The nanobody covered a surface of a DUF4440 domain-containing protein from Nocardia that was formed mainly by strands and loops, with aromatic and aliphatic side chains lying among polar and charged ones.

Target sequence: MATTPTTGALHDRLVPLLDAWMAAIVANDAARIGEFMTDDWTMVSENGITSARDFLGFIASGALTHSAMQRVGDPVIQSHGTVAVLTVRVTNTAHYQGKRFDADEWTTDVYVETPQGWRCSLSHITAVATV

Starting nanobody: EVQLVESGGGLVQAGGSLRLSCAASGSIGSLNYMGWYRQAPGKQRVVVASISSGGSTDYSNSVKGRFTISRDNAKNTVYLQMNSLKPEDTAVYYCWLLQWPPREYWGQGTQVTVSS

Folding the sequences together gives this model.
């Protein structure tokens, strides 16, 4: 008889994982950042799809840096067996080729369970709306 | 996808003025920079001026005091007012947009020719 983890138990697993991933991003450590992601991870935004290779490459080259990243409020987590969907508002400060960006975004991360633990396979980013 | 369409180029005598416009269409987010680069014959494309979606401007040293960048966010349009033009300002001028998450877009270019 299989048991499904409670949302509380998964919350206690995934929220620290997300926080460690955000800390790696603010450290600008491309190798460490990649440990939180599947090889085929993508980021989807209104600008299209960014691959793990391109994202990590921007960071490794120094073209993209993050200096701050913080969760706003509590994440919402939905569990579906070996897949979990985590939605949270995140603010960050980044520079791309010297241009500063202060972003405030709803982020939905899809986590999958792998032999190496939970990894993010998809991040979907929606800018926080203004009225 | 984003398209950038420049207008306002042409031939002008030294000391004259031109105003370039660039209209952006497509999926344009609220966090971006727009600007102008130029490429003289046989030279690399170099920055002229940029302006953030919040209105913060930056200019190359060769154009400071002569060129003014501005934008109309409601129309997603950037302008370059070029005064006191010199023959060395002769180039193809390219509209440029950098938006967050990082993605760059370029216009097709508009010719500016400054005769002595």
């Amino acid at each position: 008889m299989a048991t499904t983890p409670t949302t509380g138990a998964l919350h206690d697993r995934l929220v620290p994982l997300l926080d460690a991933w955000m800390a790696a991003i603010v450290a600008n450590d491309a190798a460490r950042i990649g440990e939180f992601m599947t090889d085929d991870w993508t980021m989807v935004s209104e600008n299209g799809i960014t691959s793990a290779r391109d994202f990590l490459g921007f960071i490794a080259s120094g073209a993209l840096t993050h200096s701050a990243m913080q969760r706003v409020g509590d994440p919402v987590i939905q569990s579906h067996g070996t897949v979990a969907v985590l939605t949270v508002r995140v603010t960050n400060t980044a520079h791309y080729q010297g241009k500063r960006f202060d972003a405030d975004e709803w982020t939905t991360d899809v986590y999958v369970e792998t032999p190496q633990g939970w990894r993010c396979s998809l991040s979907h980013i929606t800018a926080v709306a203004t009225v | 996808e984003v398209q950038l369409v420049e207008s306002g180029g042409g031939l002008v005598q030294a000391g004259g003025s031109l105003r370039l416009s660039c209209a952006a269409s497509g999926s344009i987010g609220s966090l971006n920079y727009m600007g102008w680069y130029r490429q003289a014959p046989g030279k690399q494309r170099v920055v002229v001026a940029s302006i953030s979606s919040g209105g913060s401007t930056d200019y190359s040293n060769s154009v400071k005091g002569r060129f003014t960048i501005s934008r109309d966010n409601a129309k997603n349009t950037v302008y370059l007012q070029m005064n006191s033009l010199k023959p060395e300002d002769t180039a193809v001028y390219y509209c440029w947009l950098l938006q967050w998450p990082p993605r760059e877009y370029w216009g097709q270019g508009t010719q500016v020719t400054v005769s002595s």

All structures and binding changes described here were predicted by a computational model, and none was measured. Residues are numbered sequentially along each chain, without an antibody numbering scheme. Each design was made from, and compared with, the best one so far, called the baseline.

## Design 1

S50T+P101L+P102M was predicted to bind better and became the baseline. The pose shifted. In CDR3, Pro101 had touched target Met43, Ser45 and Asn47, whereas Leu101 lay against the hydrophobic Phe58, Leu64 and Tyr96. Binder position 102 exchanged packing on target Tyr96 for a backbone hydrogen bond to it and contact with Asn47. In CDR2, Thr50 retained serine's hydrogen bond to target Lys99, while CDR1 Ser30 gained bonds to target Glu46. No single mutation could be credited from this comparison.

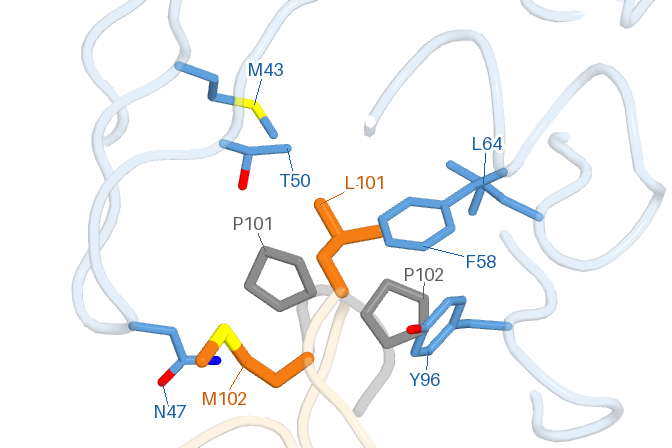
P101L+P102M near target Asn47, Phe58, Leu64 and Tyr96, with the old binder laid onto the new pose, old side chains gray, new ones orange and target residues blue. Each close-up shows one of several predicted models, with close polar atoms joined by dashes; a bond that most other predictions lack is treated as absent in the text.

## Design 2

With G29R in CDR1, predicted affinity decreased. Glycine had only grazed target Glu46 and Asn47; arginine rested against both and hydrogen-bonded to the Glu46 backbone. Binder Met102 lost its contact with target Asn47, which may have offset these gains.

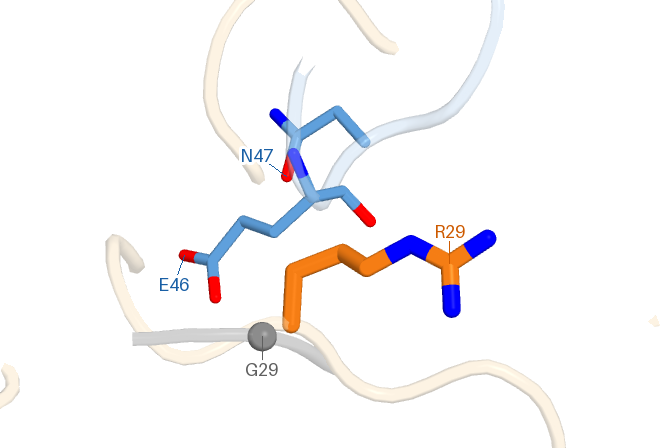
G29R beside target Glu46 and Asn47.

## Design 3

G29K+S30A+Y33L was expected to hurt. Binder Lys29 contacted target Asn47, but Ala30 lost serine's hydrogen bonds to target Glu46. Binder Leu33 still met target Lys99 and Phe101, without tyrosine's bond to the Arg100 backbone. Removing either hydroxyl could have contributed.

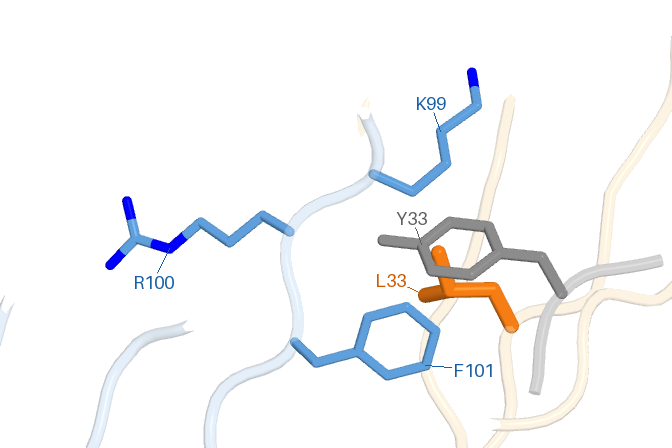
Y33L with target Lys99, Arg100 and Phe101.

## Design 4

L31R was predicted to be advantageous and was carried forward. This CDR1 leucine had leaned on target Phe101, whereas arginine formed a salt bridge with Glu105 on a target strand. Pairing a long, positive side chain with that carboxylate probably accounted for the gain.

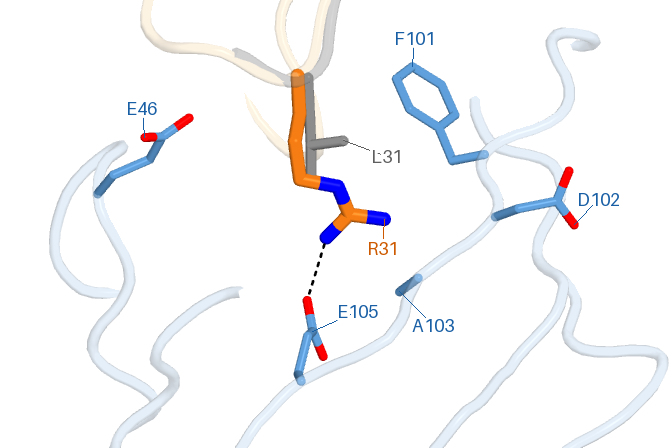
L31R near target Phe101, Ala103 and Glu105.

## Design 5

G29D+S30D+L101I was much less likely to bind, by the model. No reliable pose emerged, so contacts could not explain the result. The aspartates may have been repelled by target Glu46, and the β-branched isoleucine may have fitted poorly against target Phe58, Leu64 and Tyr96.

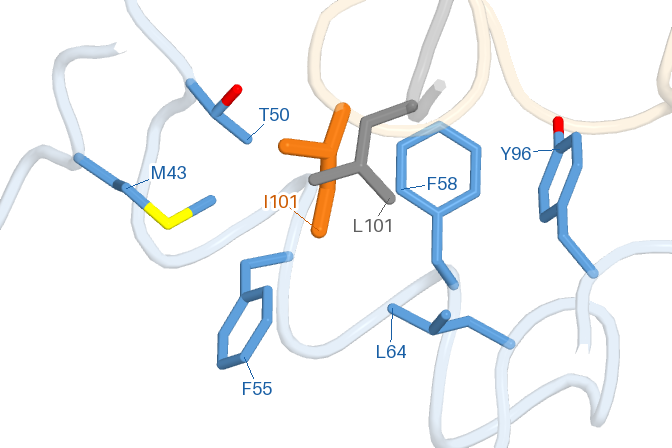
L101I with target Phe58, Leu64 and Tyr96.

## Design 6

The CDR3 mutation L98N lowered predicted affinity. Leucine had lain across target Tyr96, Gln97, Lys99 and Phe101, while asparagine made only a hydrogen bond to the Tyr96 backbone. That bond and a new contact between binder Glu104 and target Gln97 apparently did not replace the nonpolar packing.

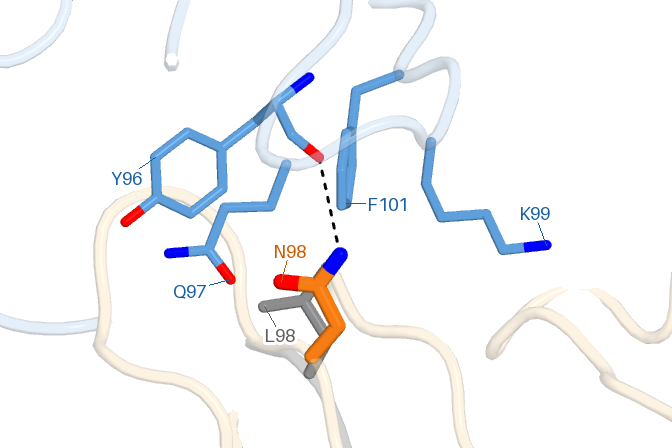
L98N among target Tyr96, Gln97, Lys99 and Phe101.

## Design 7

L98P was predicted to be severely damaging. The model could not place this binder with confidence. Proline lacks an amide hydrogen and restricts the backbone, so it may have distorted CDR3 as well as removing leucine's packing around target Tyr96.

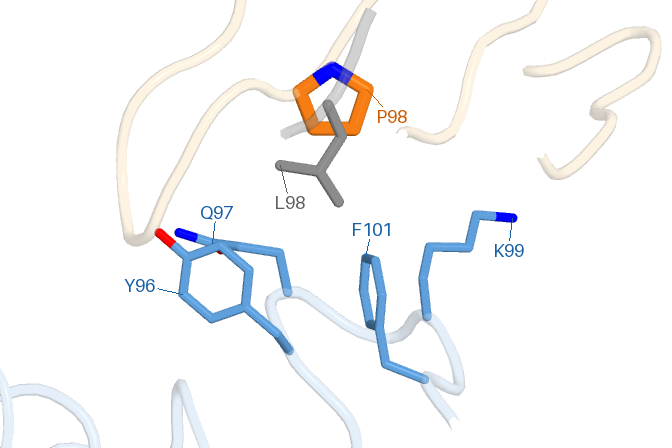
L98P laid onto the earlier design's pose, near target Tyr96, Gln97, Lys99 and Phe101.

## Design 8

For R31N+Y33F+L98F, predicted affinity fell sharply. The pose was uncertain, and the cause could not be assigned. Chemically, the mutations removed the charge that paired with target Glu105 and the hydroxyl available to the target Arg100 backbone, and enlarged binder residue 98.

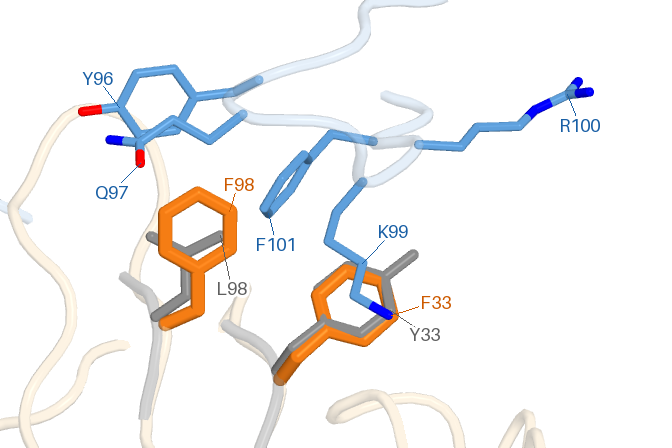
Y33F+L98F with target Tyr96, Lys99, Arg100 and Phe101.

## Design 9

Y33L alone was predicted to bind worse. Leucine preserved packing with target Lys99 and Phe101 but lost both the contact with Arg100 and the bond to its backbone, suggesting that tyrosine's reach and hydroxyl mattered. Nearby bonds also rearranged: binder Tyr37 replaced Thr50 as a partner of target Lys99, and the CDR1 backbone lost a bond to target Glu46 while gaining one to Asn47.

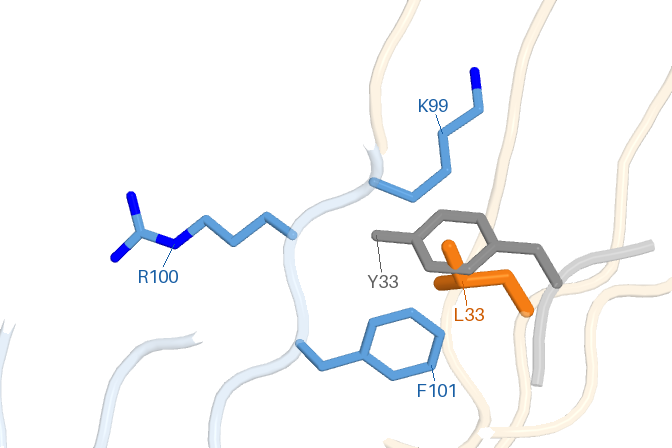
Y33L beside target Lys99, Arg100 and Phe101.

## Design 10

R31Y made binding less likely, by the model. Tyrosine touched target Phe101, Ala103, Glu105 and Ala127 and hydrogen-bonded to the Asp104 backbone, but the salt bridge disappeared, and binder Thr50 disengaged from target Lys99. Charge pairing seemed more valuable here than broader contact.

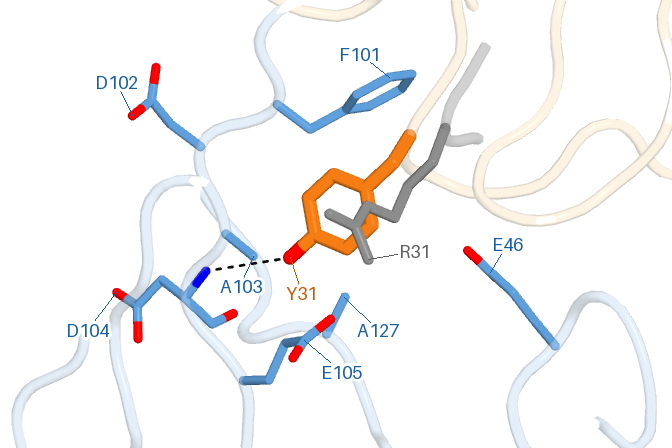
R31Y near target Phe101, Ala103, Asp104, Glu105 and Ala127.

## Design 11

The reversion L101P was expected to hurt greatly. Proline returned to target Met43 and Ser45, abandoning Phe58, Leu64 and Tyr96, and binder Trp100 also lost contact with target Tyr96. A new salt bridge from binder Asp58 to target Lys99 did not compensate. This isolated Leu101 as important to the baseline, probably because it covered the hydrophobic patch.

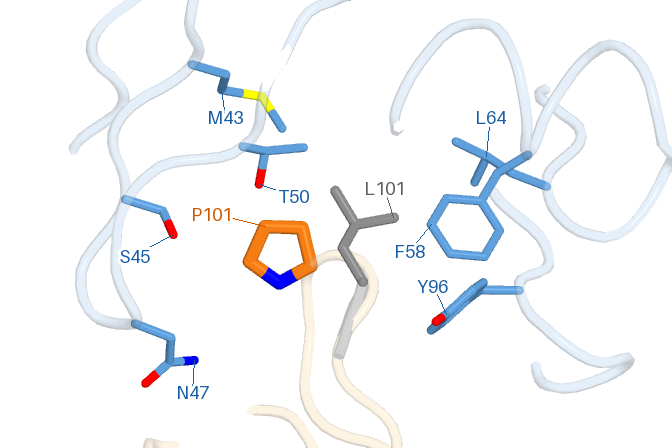
L101P with target Met43, Ser45, Phe58, Leu64 and Tyr96.

## Design 12

W100L was predicted to be tolerated, with essentially no change, and the baseline kept tryptophan. Leucine maintained the backbone hydrogen bond to target Asn47 and packing with Tyr96 and Phe101, but no longer reached Leu64 or Ala94. Those contacts may have been dispensable, or balanced by a new bond from binder Gln99 to target Asn47.

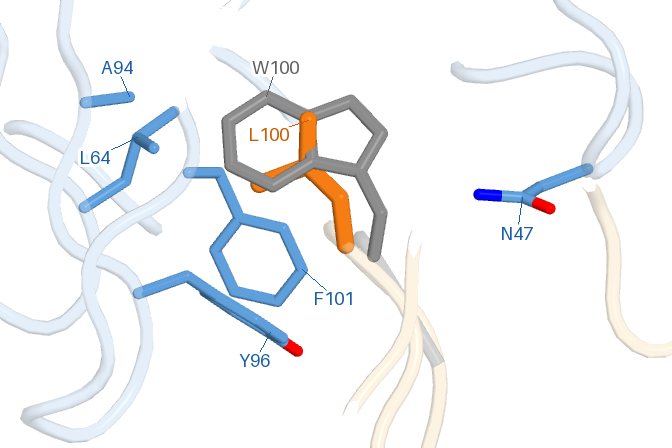
W100L among target Asn47, Leu64, Ala94, Tyr96 and Phe101.

## Design 13

G29R, now on the baseline containing Arg31, increased predicted affinity and was retained. Arginine lay against target Glu46, which glycine had scarcely reached, and binder Thr50 lost its packing with target Lys99. Unlike in Design 2, binder Met102 kept its contact with target Asn47. The mutation's value apparently depended on its neighbors, although the contacts explained the reversal only partly.

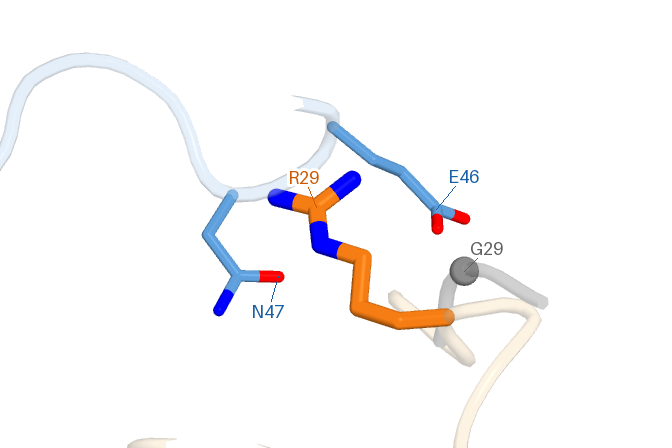
G29R next to target Glu46 and Asn47.

## Design 14

With L98F, the nanobody was predicted to bind worse. Phenylalanine kept leucine's contacts with target Tyr96, Gln97 and Lys99 and added Phe101, which leucine no longer touched in this baseline. The contacts did not explain the loss; the rigid ring may have fitted less well.

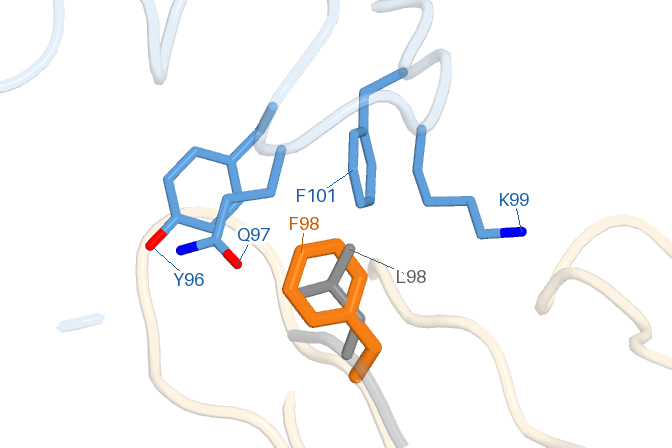
L98F with target Tyr96, Gln97, Lys99 and Phe101.

## Design 15

A large decrease in predicted affinity followed R31S+Y33T+W100N. No dependable pose was obtained. Small polar residues replaced side chains that had all surrounded target Phe101 and variously engaged Glu105, Arg100 and Tyr96, so the loss was plausibly cumulative.

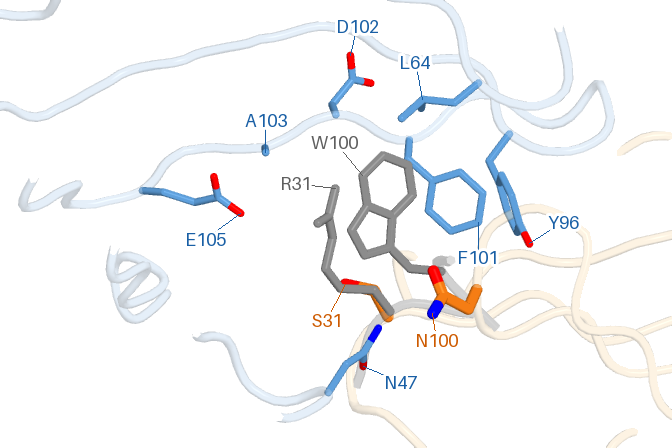
R31S+W100N laid onto the earlier design's pose, near target Asn47, Tyr96, Phe101 and Glu105.

## Design 16

L98K was predicted to be highly damaging. Lysine hydrogen-bonded to target Gln97 and still touched it and Lys99, but lost leucine's contact with Tyr96. A positive charge beside target Lys99 may have compounded the loss of hydrophobic packing.

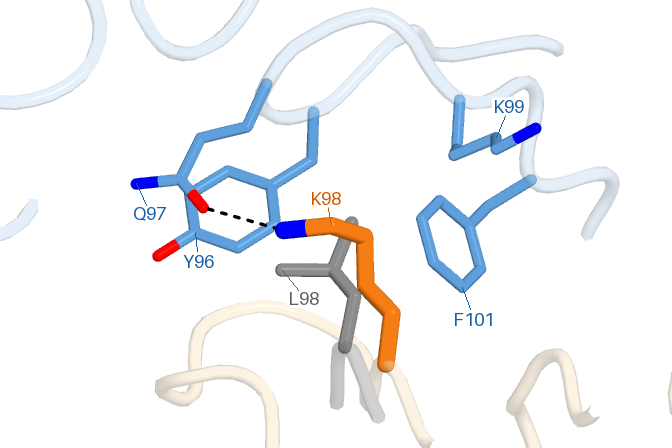
L98K beside target Tyr96, Gln97, Lys99 and Phe101.

## Design 17

By the model, S30A+R31Y+L98V was far less likely to bind. Binder Ala30 lost the bonds to target Glu46 and had no stable partner, Tyr31 kept target Phe101 without the Glu105 salt bridge, and the shorter Val98 missed target Lys99. Together, these losses presumably outweighed gains such as a bond from binder Arg29 to target Asn47.

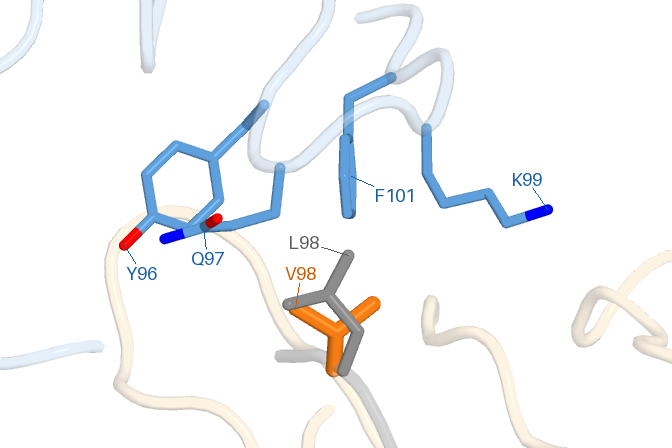
L98V near target Tyr96, Gln97, Lys99 and Phe101.

## Design 18

R29Y+S30H+L101F was predicted to bind much worse. All three positions nevertheless kept their partners: binder Tyr29 added target Asn47, His30 preserved the bonds to target Glu46, and binder Phe101 added target Met43. Only the contact between binder Met102 and target Asn47 was lost. The contacts did not account for so large a drop, though crowding by the rings was possible.

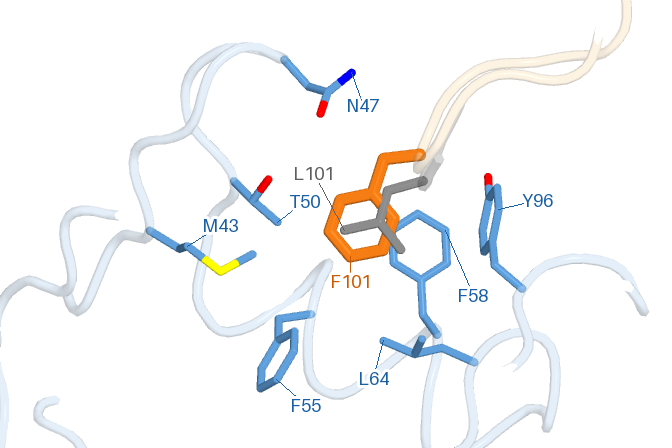
L101F among target Met43, Phe58, Leu64 and Tyr96.

## Overall design and target preferences

Design 13, carrying G29R+L31R+S50T+P101L+P102M, was the best overall. It was predicted to bind far better than the starting nanobody, and its interface was modelled with confidence.

Final nanobody: EVQLVESGGGLVQAGGSLRLSCAASGSIRSRNYMGWYRQAPGKQRVVVATISSGGSTDYSNSVKGRFTISRDNAKNTVYLQMNSLKPEDTAVYYCWLLQWLMREYWGQGTQVTVSS

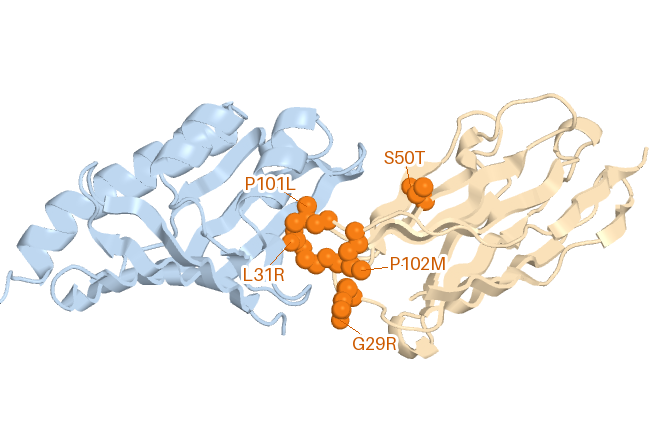
The final complex, with the target pale blue, the binder pale orange and side chains that differ from the start as orange spheres.

The predictions favored a hydrophobic CDR3, with Leu101 against target Phe58, Leu64 and Tyr96, and Leu98 across target Tyr96, Gln97 and Lys99. Binder position 100 accepted tryptophan or leucine against target Tyr96 and Phe101. Binder Thr50 and Met102 were retained but never tested separately.

In CDR1, the predictions favored specific polar partners: Arg31 for target Glu105 and Tyr33 for the target Arg100 backbone. Binder Ser30 hydrogen-bonded to target Glu46, although it was varied only in combinations, and binder Arg29 helped only with Arg31 present.

The model disfavored polar, charged, aromatic or proline replacements at binder position 98, proline at 101, tyrosine at 31 and leucine at 33. Combinations placing acidic or ring-bearing residues at both 29 and 30 also fared poorly. Additional contacts alone did not reliably increase predicted affinity.